Side-chain replacements in a nanobody against a bacterial toluene tolerance protein

Target, the toluene tolerance protein: MISNYHRRMIMKRTLICLTAFGLLLSSGVQAMPGYGHSPAYRGGAATMQQEVGPGMILREGVTKLLKFMRQSDQQNPQKIAAFLETEIAPYFDFDYMADWAAGPMKRYMTEQQKAELGQQVKELLLGTLAKRLGDYNNQDVRFYRPRSSGRNEVKVRVGILQAGGYPANIDFRFYRSESGWKVFDVAANGNSALAYYRQHFSSKMRSQSPNRGYRR

Starting nanobody binder, numbered sequentially along its chain: DVQLVESGGGLVQPGGSLRLSCAYSGSTYSIFYVDWYRQAPGKERELVAGIYLYSVSGADSTNYADSVKGRFTISRDSAKNTVYLQMNSLKPEDTAVYYCNAHDPDFASPKNYWGQGTQVTVSS

Here is the predicted structure of the unmutated complex.
């Protein structure tokens, strides 16, 4: 009985974290009059002055997500899946995330196996989010100032405000790819999605057939 | 909380068929994917088949152990909150206790639920 109570509390925090995780919607960001020109920095590259930074990407994604969640049919997973595929997936670097999740095993993987892992990471991440979007309860969201965490990495924190308590914090880690800023990790209460996926897929691959078709 | 109830096990002759069911109830919105495992006497528990209850591509994503590919089919009926394992062309080596495992792979707070198991015996 006590463990069931803890599981319910953990699920509530998980639901809140996953709900905020869907804030990464800016796959089709149009320049808006107020901030379509926000540079991440001013160094040396004139073309970079037009790039939307991670902080603005996150804000725009949150706005789209909140509008969708107010309209959402929580019993319509197909509508939620279409929204996530169209509006959220392009801002993630799932191939980069899959490379991380493979860890040491990547040296034994073919390119096709790596691509399949990338698709599995995408399905797991967006599927978890789709499932959690139906549980959003109109909590208020606080955005924190983006912080550099390396030459090509920016962390943006979002706080989900809860009645009678402290905000639940979610960290989005952005990395600078050739096509712009991309999310490659999400952390809640210090727990990294990438670390979890590495453990999850390693465990699952050990439980399945490790021969990858050699025994057919 | 989520509760899992397996059913459909029994005694069957080699070459026969059985359909196992895993009915889930409770906070079912927490169920993200379901695996079937089996454990034969004196052996370790092994994954048999799995199904994601949600796919961004719009099609169910399934996987199978090599030893059961082509003979076993995993499927679901979301209206009944049930996952099925159709087992055809059964062999004596398929004899085991079959377990349903449902989980939410939320990285911040993963949850796992196990059923009690159902015995499958393939014998002449």
């Amino acid at each position: 009985m006590i463990s069931n109570y803890h599981r319910r509390m953990i699920m509530k925090r998980t639901l809140i974290c996953l709900t905020a995780f869907g804030l990464l919607l800016s796959s089709g960001v149009q320049a808006m009059p107020g901030y379509g020109h926000s540079p991440a920095y001013r160094g040396g590259a004139a073309t970079m002055q037009q790039e939307v930074g991670p902080g603005m990407i996150l804000r725009e994604g949150v706005t789209k997500l909140l509008k969708f969640m107010r309209q959402s049919d929580q019993q319509n997973p197909q509508k939620i899946a279409a929204f996530l595929e169209t509006e959220i997936a392009p801002y993630f670097d799932f191939d980069y995330m899959a490379d991380w999740a493979a860890g040491p095993m990547k040296r034994y993987m073919t390119e096709q196996q790596k691509a399949e892992l990338g698709q599995q990471v995408k399905e797991l991440l967006l599927g978890t989010l789709a499932k959690r979007l139906g549980d959003y309860n109109n909590q208020d969201v606080r955005f924190y100032r983006p912080r550099s965490s390396g030459r090509n990495e920016v962390k943006v924190r979002v706080g989900i405000l809860q009645a009678g308590g402290y905000p639940a914090n979610i960290d989005f880690r952005f990395y600078r790819s050739e096509s712009g800023w991309k999310v490659f990790d999400v952390a809640a209460n210090g727990n990294s999605a990438l670390a979890y996926y590495r453990q999850h897929f390693s465990s699952k691959m050990r439980s399945q057939s490790p021969n990858r078709g050699y025994r057919r | 909380d989520v509760q899992l109830v397996e059913s459909g096990g029994g005694l069957v002759q080699p070459g026969g068929s059985l359909r196992l069911s895993c009915a889930y109830s409770g906070s079912t919105y927490s169920i993200f994917y379901v695996d079937w495992y089996r454990q034969a006497p004196g052996k370790e528990r092994e994954l048999v088949a799995g199904i994601y209850l949600y796919s961004v591509s719009g099609a169910d994503s399934t996987n199978y152990a090599d030893s059961v590919k082509g003979r076993f089919t995993i499927s679901r009926d979301s209206a009944k909150n049930t996952v099925y394992l159709q087992m055809n062309s059964l062999k004596p080596e398929d004899t085991a206790v079959y377990y349903c495992n449902a989980h939410d792979p939320d990285f911040a707070s993963p949850k796992n639920y196990w059923g009690q198991g159902t015995q499958v015996t393939v014998s002449s």

All structures and outcomes here are model predictions, untested by experiment.

Q: Binder F107, in CDR3, rests against target V186, A187, A188, A193 and Y196. What's the binding verdict on F107→N?

A: Unfavorable: much weaker predicted binding than the starting design, our baseline. The variant has no reliable docked position. A small polar amide probably cannot replace a phenyl ring on this hydrophobic patch.

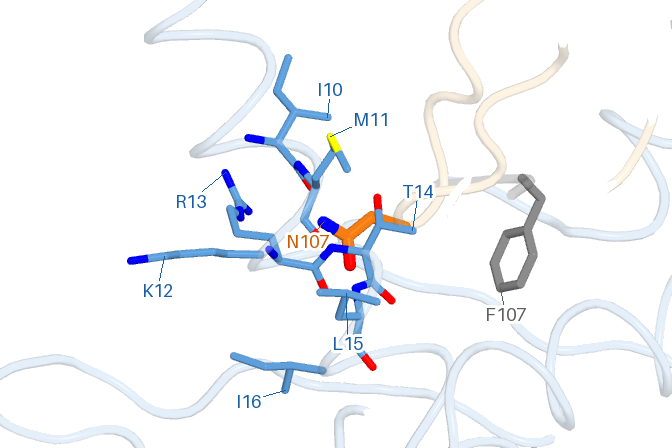
F107→N overlaid on the baseline pose near target I10 to I16, with the old side chain gray, the new one orange and target residues blue. Dashes in these pictures mark polar contacts in a single prediction; the text goes by what most predictions agree on, which may be fewer bonds.

Q: Binder Y52, in CDR2, touches target L124, while binder F107 covers the patch around target A193. Is Y52→D with F107→M affinity-enhancing, affinity-reducing or affinity-neutral?

A: Strongly affinity-reducing, by prediction. No dependable pose emerges. Removing both rings may strip away nonpolar contact, but neither replacement can be blamed alone.

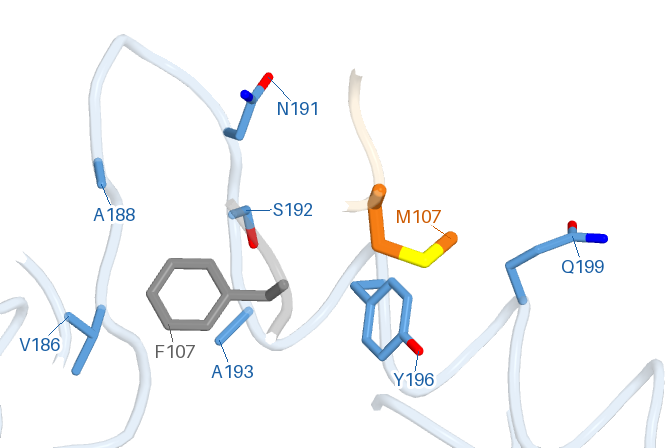
F107→M overlaid on the baseline pose, beside target V186, A188, A193 and Y196.

Q: Binder F32, in CDR1, lies against target G127 and T128, and binder D104, in CDR3, forms a salt bridge with target K131. True or false: a design with F32→Q and D104→Y binds about as well as the baseline?

A: False; it is predicted to bind worse. Its placement is uncertain. Losing the ring's packing, the charge pair or both could be responsible.

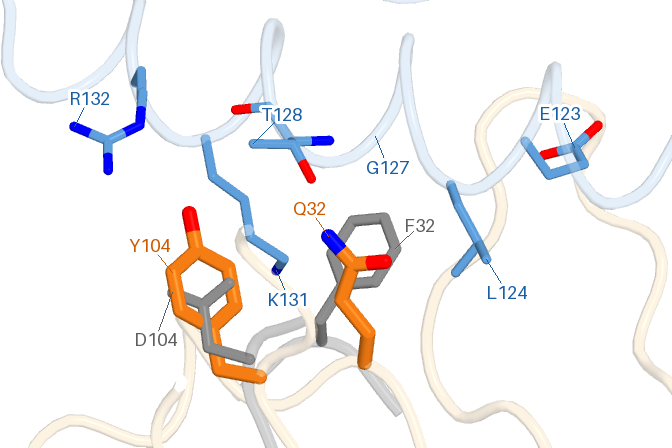
F32→Q and D104→Y, with target G127, T128, K131 and R132.

Q: Binder Y29, in CDR1, grazes target K131 and D135, and binder S57, in CDR2, has a backbone hydrogen bond with target E123. Plainly, does Y29→T with S57→I help or harm binding?

A: Neither, really, in the model, so the baseline stays. T29 still skims target K131, and I57 packs against target K122 and E123. The binder shifts, bringing its V56 against target A81 and its H103 against target H200, while its S55 loses a hydrogen bond to target E123. These changes may cancel.

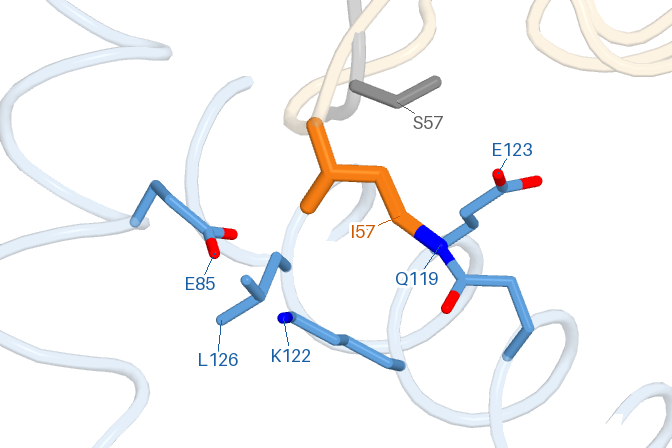
S57→I, with target Q119, K122 and E123.

Q: Binder V56, in CDR2, contacts target E85, E123 and L126, with a backbone hydrogen bond to E123. Binder S109, in CDR3, touches target T14. Would you call V56→L with S109→Q a gain or a loss?

A: Seemingly a wash for predicted binding, and neither is kept. In a shifted pose, L56 meets target A81 and L126, and Q109 just brushes target R132. A new hydrogen bond from binder Y52 to the backbone of target E123 perhaps offsets the one lost.

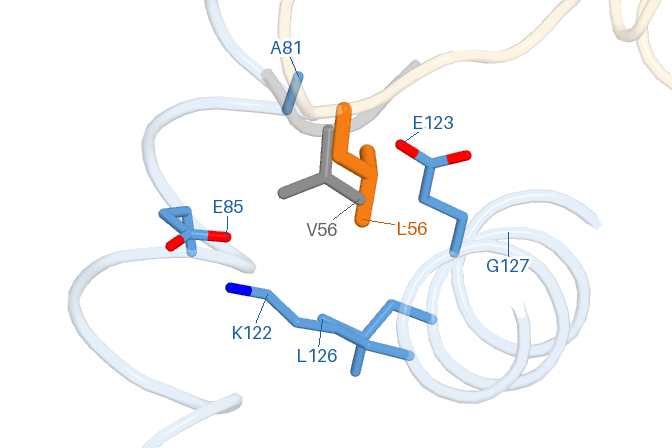
V56→L, with target A81, E85, E123 and L126.

Q: Binder P105, in CDR3, sits against target L124 and Y196. What's the verdict on P105→F?

A: Indifferent: no real change in predicted binding, so proline stays. The binder moves, and F105 keeps those partners while reaching target Y197 and H200. Backbone hydrogen bonds form from F105 to target T128 and from binder D104 to target Y196. The contacts do not explain why these additions bring no benefit.

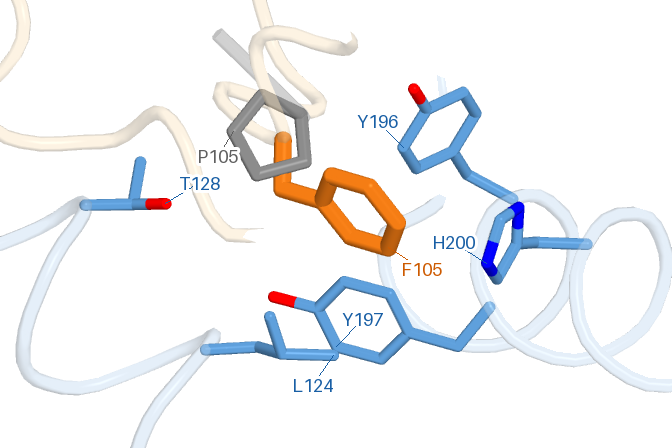
P105→F, with target L124, T128, Y196, Y197 and H200.

Q: Binder D106 and S109, both in CDR3, touch target T14. How would you categorise D106→F with S109→L: enhancing, reducing or neutral for affinity?

A: Sharply reducing, the model predicts. It finds no trustworthy pose. This stretch of loop may need its polar character, though the paired change cannot show which position matters.

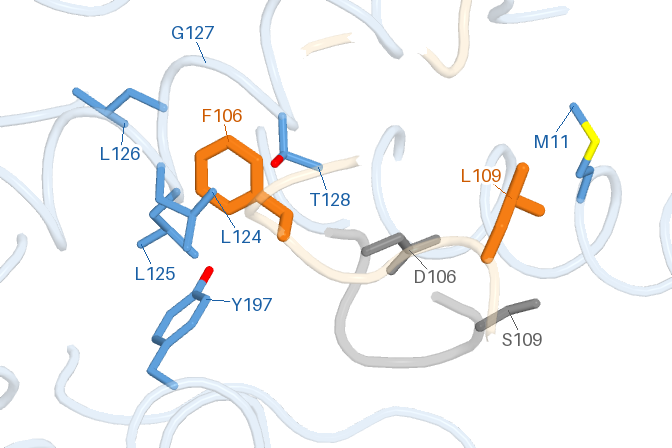
D106→F and S109→L overlaid on the baseline pose, near target M11, L124, T128 and Y197.

Q: The replacement D106→Y alone changes the binder aspartate beside target T14. True or false: this design and the baseline bind about equally?

A: False; its computed binding is far worse. It cannot be placed reliably. Since binder S109 is unchanged, losing the aspartate's charge or compact shape appears sufficient to do the damage.

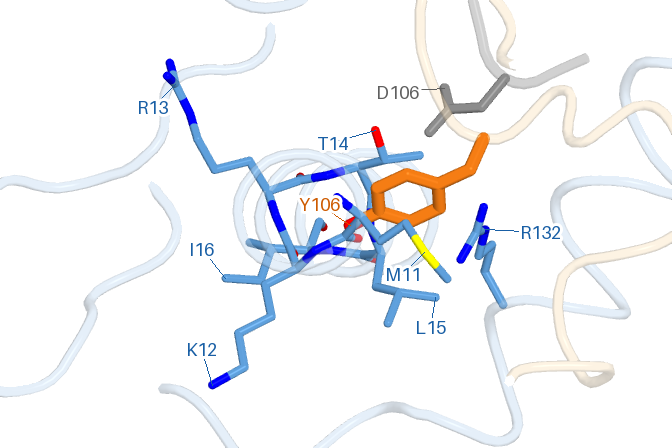
D106→Y overlaid on the baseline pose, near target M11 to I16 and R132.

Q: Binder Y54, in CDR2, makes only glancing contact with target E123. Does Y54→S help or harm binding?

A: It helps, by prediction, and this design becomes the baseline. S54 hydrogen-bonds to target E123, as does binder Y52 in the adjusted pose. Binder F107 gains target L125, while binder V56 loses target E85 and L126. The short serine probably places a hydroxyl by the carboxylate where the long tyrosine could not.

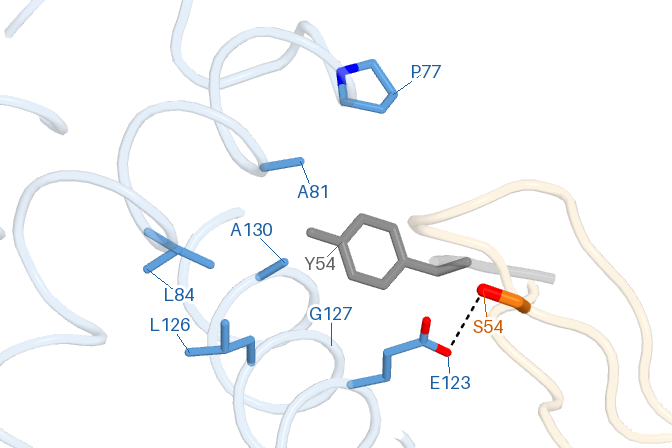
Y54→S, with target A81, E123, L126 and G127.

Q: Binder Y52 now hydrogen-bonds to target E123 and leans on L124. Binder D106 now contacts target T128 and forms salt bridges with K131 and R132. In your view, is Y52→I with D106→W a gain or a loss?

A: Seemingly a large loss in predicted binding. No convincing pose is found. Isoleucine has no hydroxyl and tryptophan no charge, so either could disrupt a polar anchor.

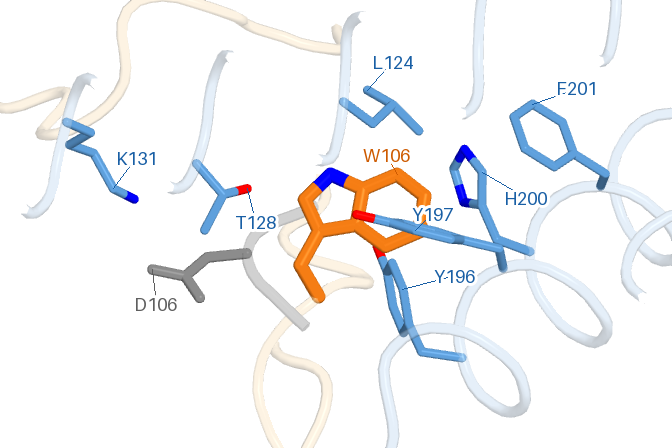
D106→W overlaid on the baseline pose, near target L124, T128, K131 and Y196.

Q: Binder D104 pairs with the positive charge of target K131. What's the binding verdict on D104→N?

A: Unfavorable: far weaker modelled binding. N104 scarcely reaches target K131. Binder Y33 also loses target L124, and binder F107 and A108 lose backbone hydrogen bonds to target N191. Asparagine is nearly the size of aspartate but neutral, which suggests that the charge itself matters.

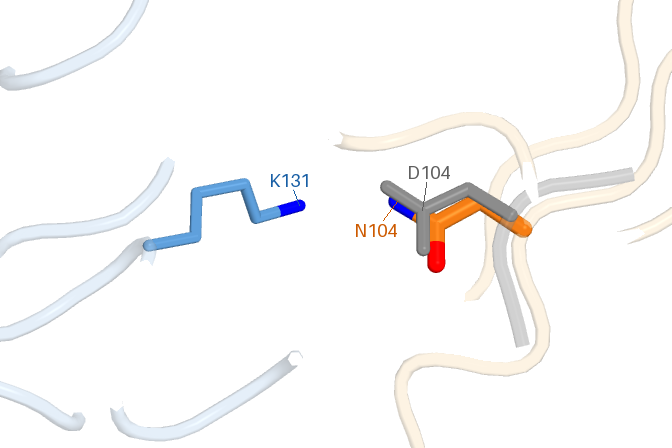
D104→N beside target K131, with the old binder overlaid on the new pose.

Q: Binder D106 touches target T128 and forms salt bridges with target K131 and R132. Is D106→M affinity-enhancing, affinity-reducing or affinity-neutral?

A: Greatly affinity-reducing, in the prediction. The docking is unresolved. Flexible methionine fails here as the aromatic residues do, pointing to the missing charge, although all are also larger than aspartate.

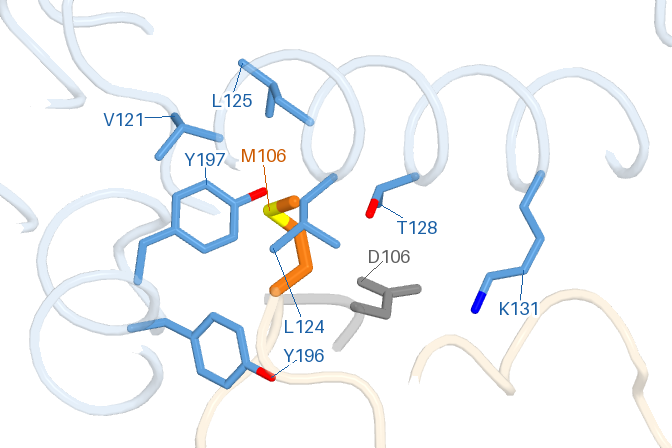
D106→M overlaid on the baseline pose, near target L124, L125, T128 and K131.

Q: Binder P105 still rests on target L124 and Y196. True or false: with binder S54 in place, a P105→F design and the baseline bind about equally?

A: False; the variant is expected to bind worse. F105 adds contact with target H200 and a backbone hydrogen bond to target T128, and binder Y52 and F107 reach target F201 and A188, respectively. But in the shifted pose, binder Y33 loses target L124 and its hydrogen bond to H200, and binder Y52 loses its bond to target E123. That last bond arrives with S54, so this baseline may have more to lose from a bulky ring.

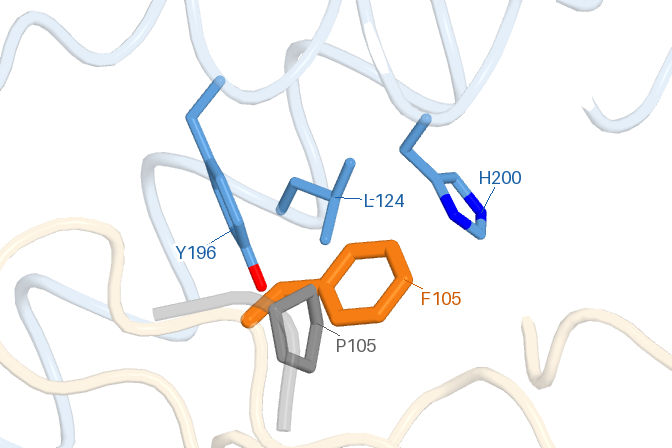
P105→F, with target L124, Y196 and H200.

Q: Binder A108, in CDR3, touches target A188 and has backbone hydrogen bonds to target N189 and N191. Plainly, does A108→V help or harm?

A: It helps predicted binding greatly and is carried into the baseline. V108 lies against target R132. As the binder resettles, its S61 hydrogen-bonds to target E116 and its P105 reaches target H200, while its F32 leaves target G127 and its F107 loses a backbone bond to target N191. Valine may suit the nonpolar stem of the arginine, though the overall repositioning could matter as much.

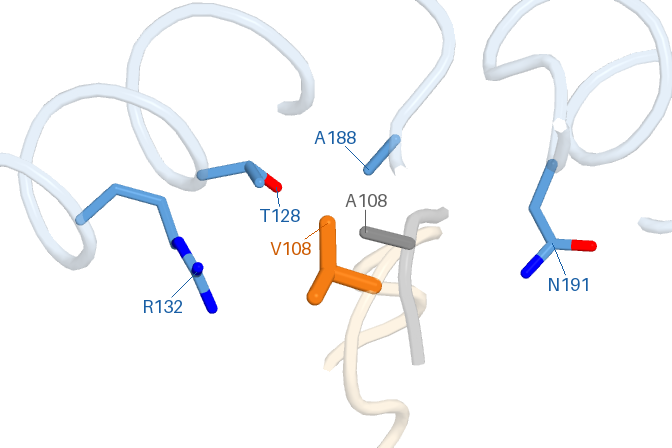
A108→V, with target T128, R132, A188 and N191.

Q: Binder V56 now only brushes target Q119 and E123, and binder V108 contacts target R132. Would you judge V56→T with V108→L a gain or a loss?

A: Seemingly a gain in predicted binding, and both are kept. T56 hydrogen-bonds to target Q119 and E123, and L108 spans target L18, T128 and R132, although binder S61 loses its bond to target E116. Threonine adds a hydroxyl at similar size and leucine adds nonpolar reach, so either or both may contribute.

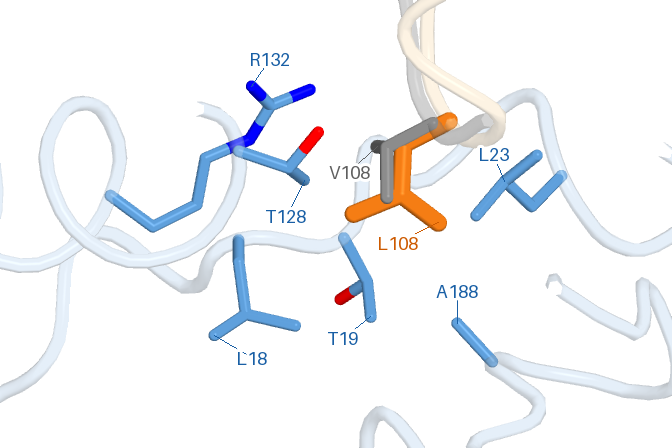
V108→L, with target L18, T128 and R132.

The best design overall carries Y54→S, V56→T and A108→L, and is predicted to bind far better than the start: DVQLVESGGGLVQPGGSLRLSCAYSGSTYSIFYVDWYRQAPGKERELVAGIYLSSTSGADSTNYADSVKGRFTISRDSAKNTVYLQMNSLKPEDTAVYYCNAHDPDFLSPKNYWGQGTQVTVSS

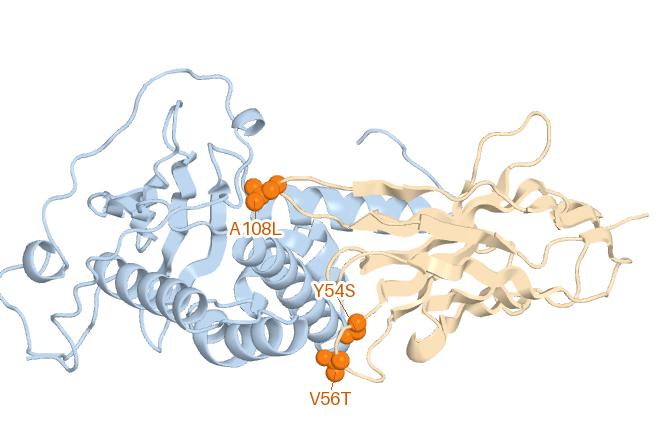
The final complex, with the target pale blue, the binder pale orange and side chains that differ from the start as orange spheres.

The predictions favor a CDR3 that combines negative charge with hydrophobic packing. Keep binder D104 and D106 facing the basic patch of target K131 and R132, binder F107 against target L125, A193 and Y196, and compact binder P105 against target L124 and Y196. At binder position 108, they prefer an aliphatic side chain larger than alanine.

In CDR2, they favor hydroxyl groups around target E123, supplied by binder Y52, S54, S55 and T56, with the clearest evidence for S54. Binder Y33 and D35, never varied, complete this interface at target H200 and K204. The predictions argue against neutralising either CDR3 aspartate, making binder position 107 small and polar, or adding bulk at binder position 105 merely to gain contacts.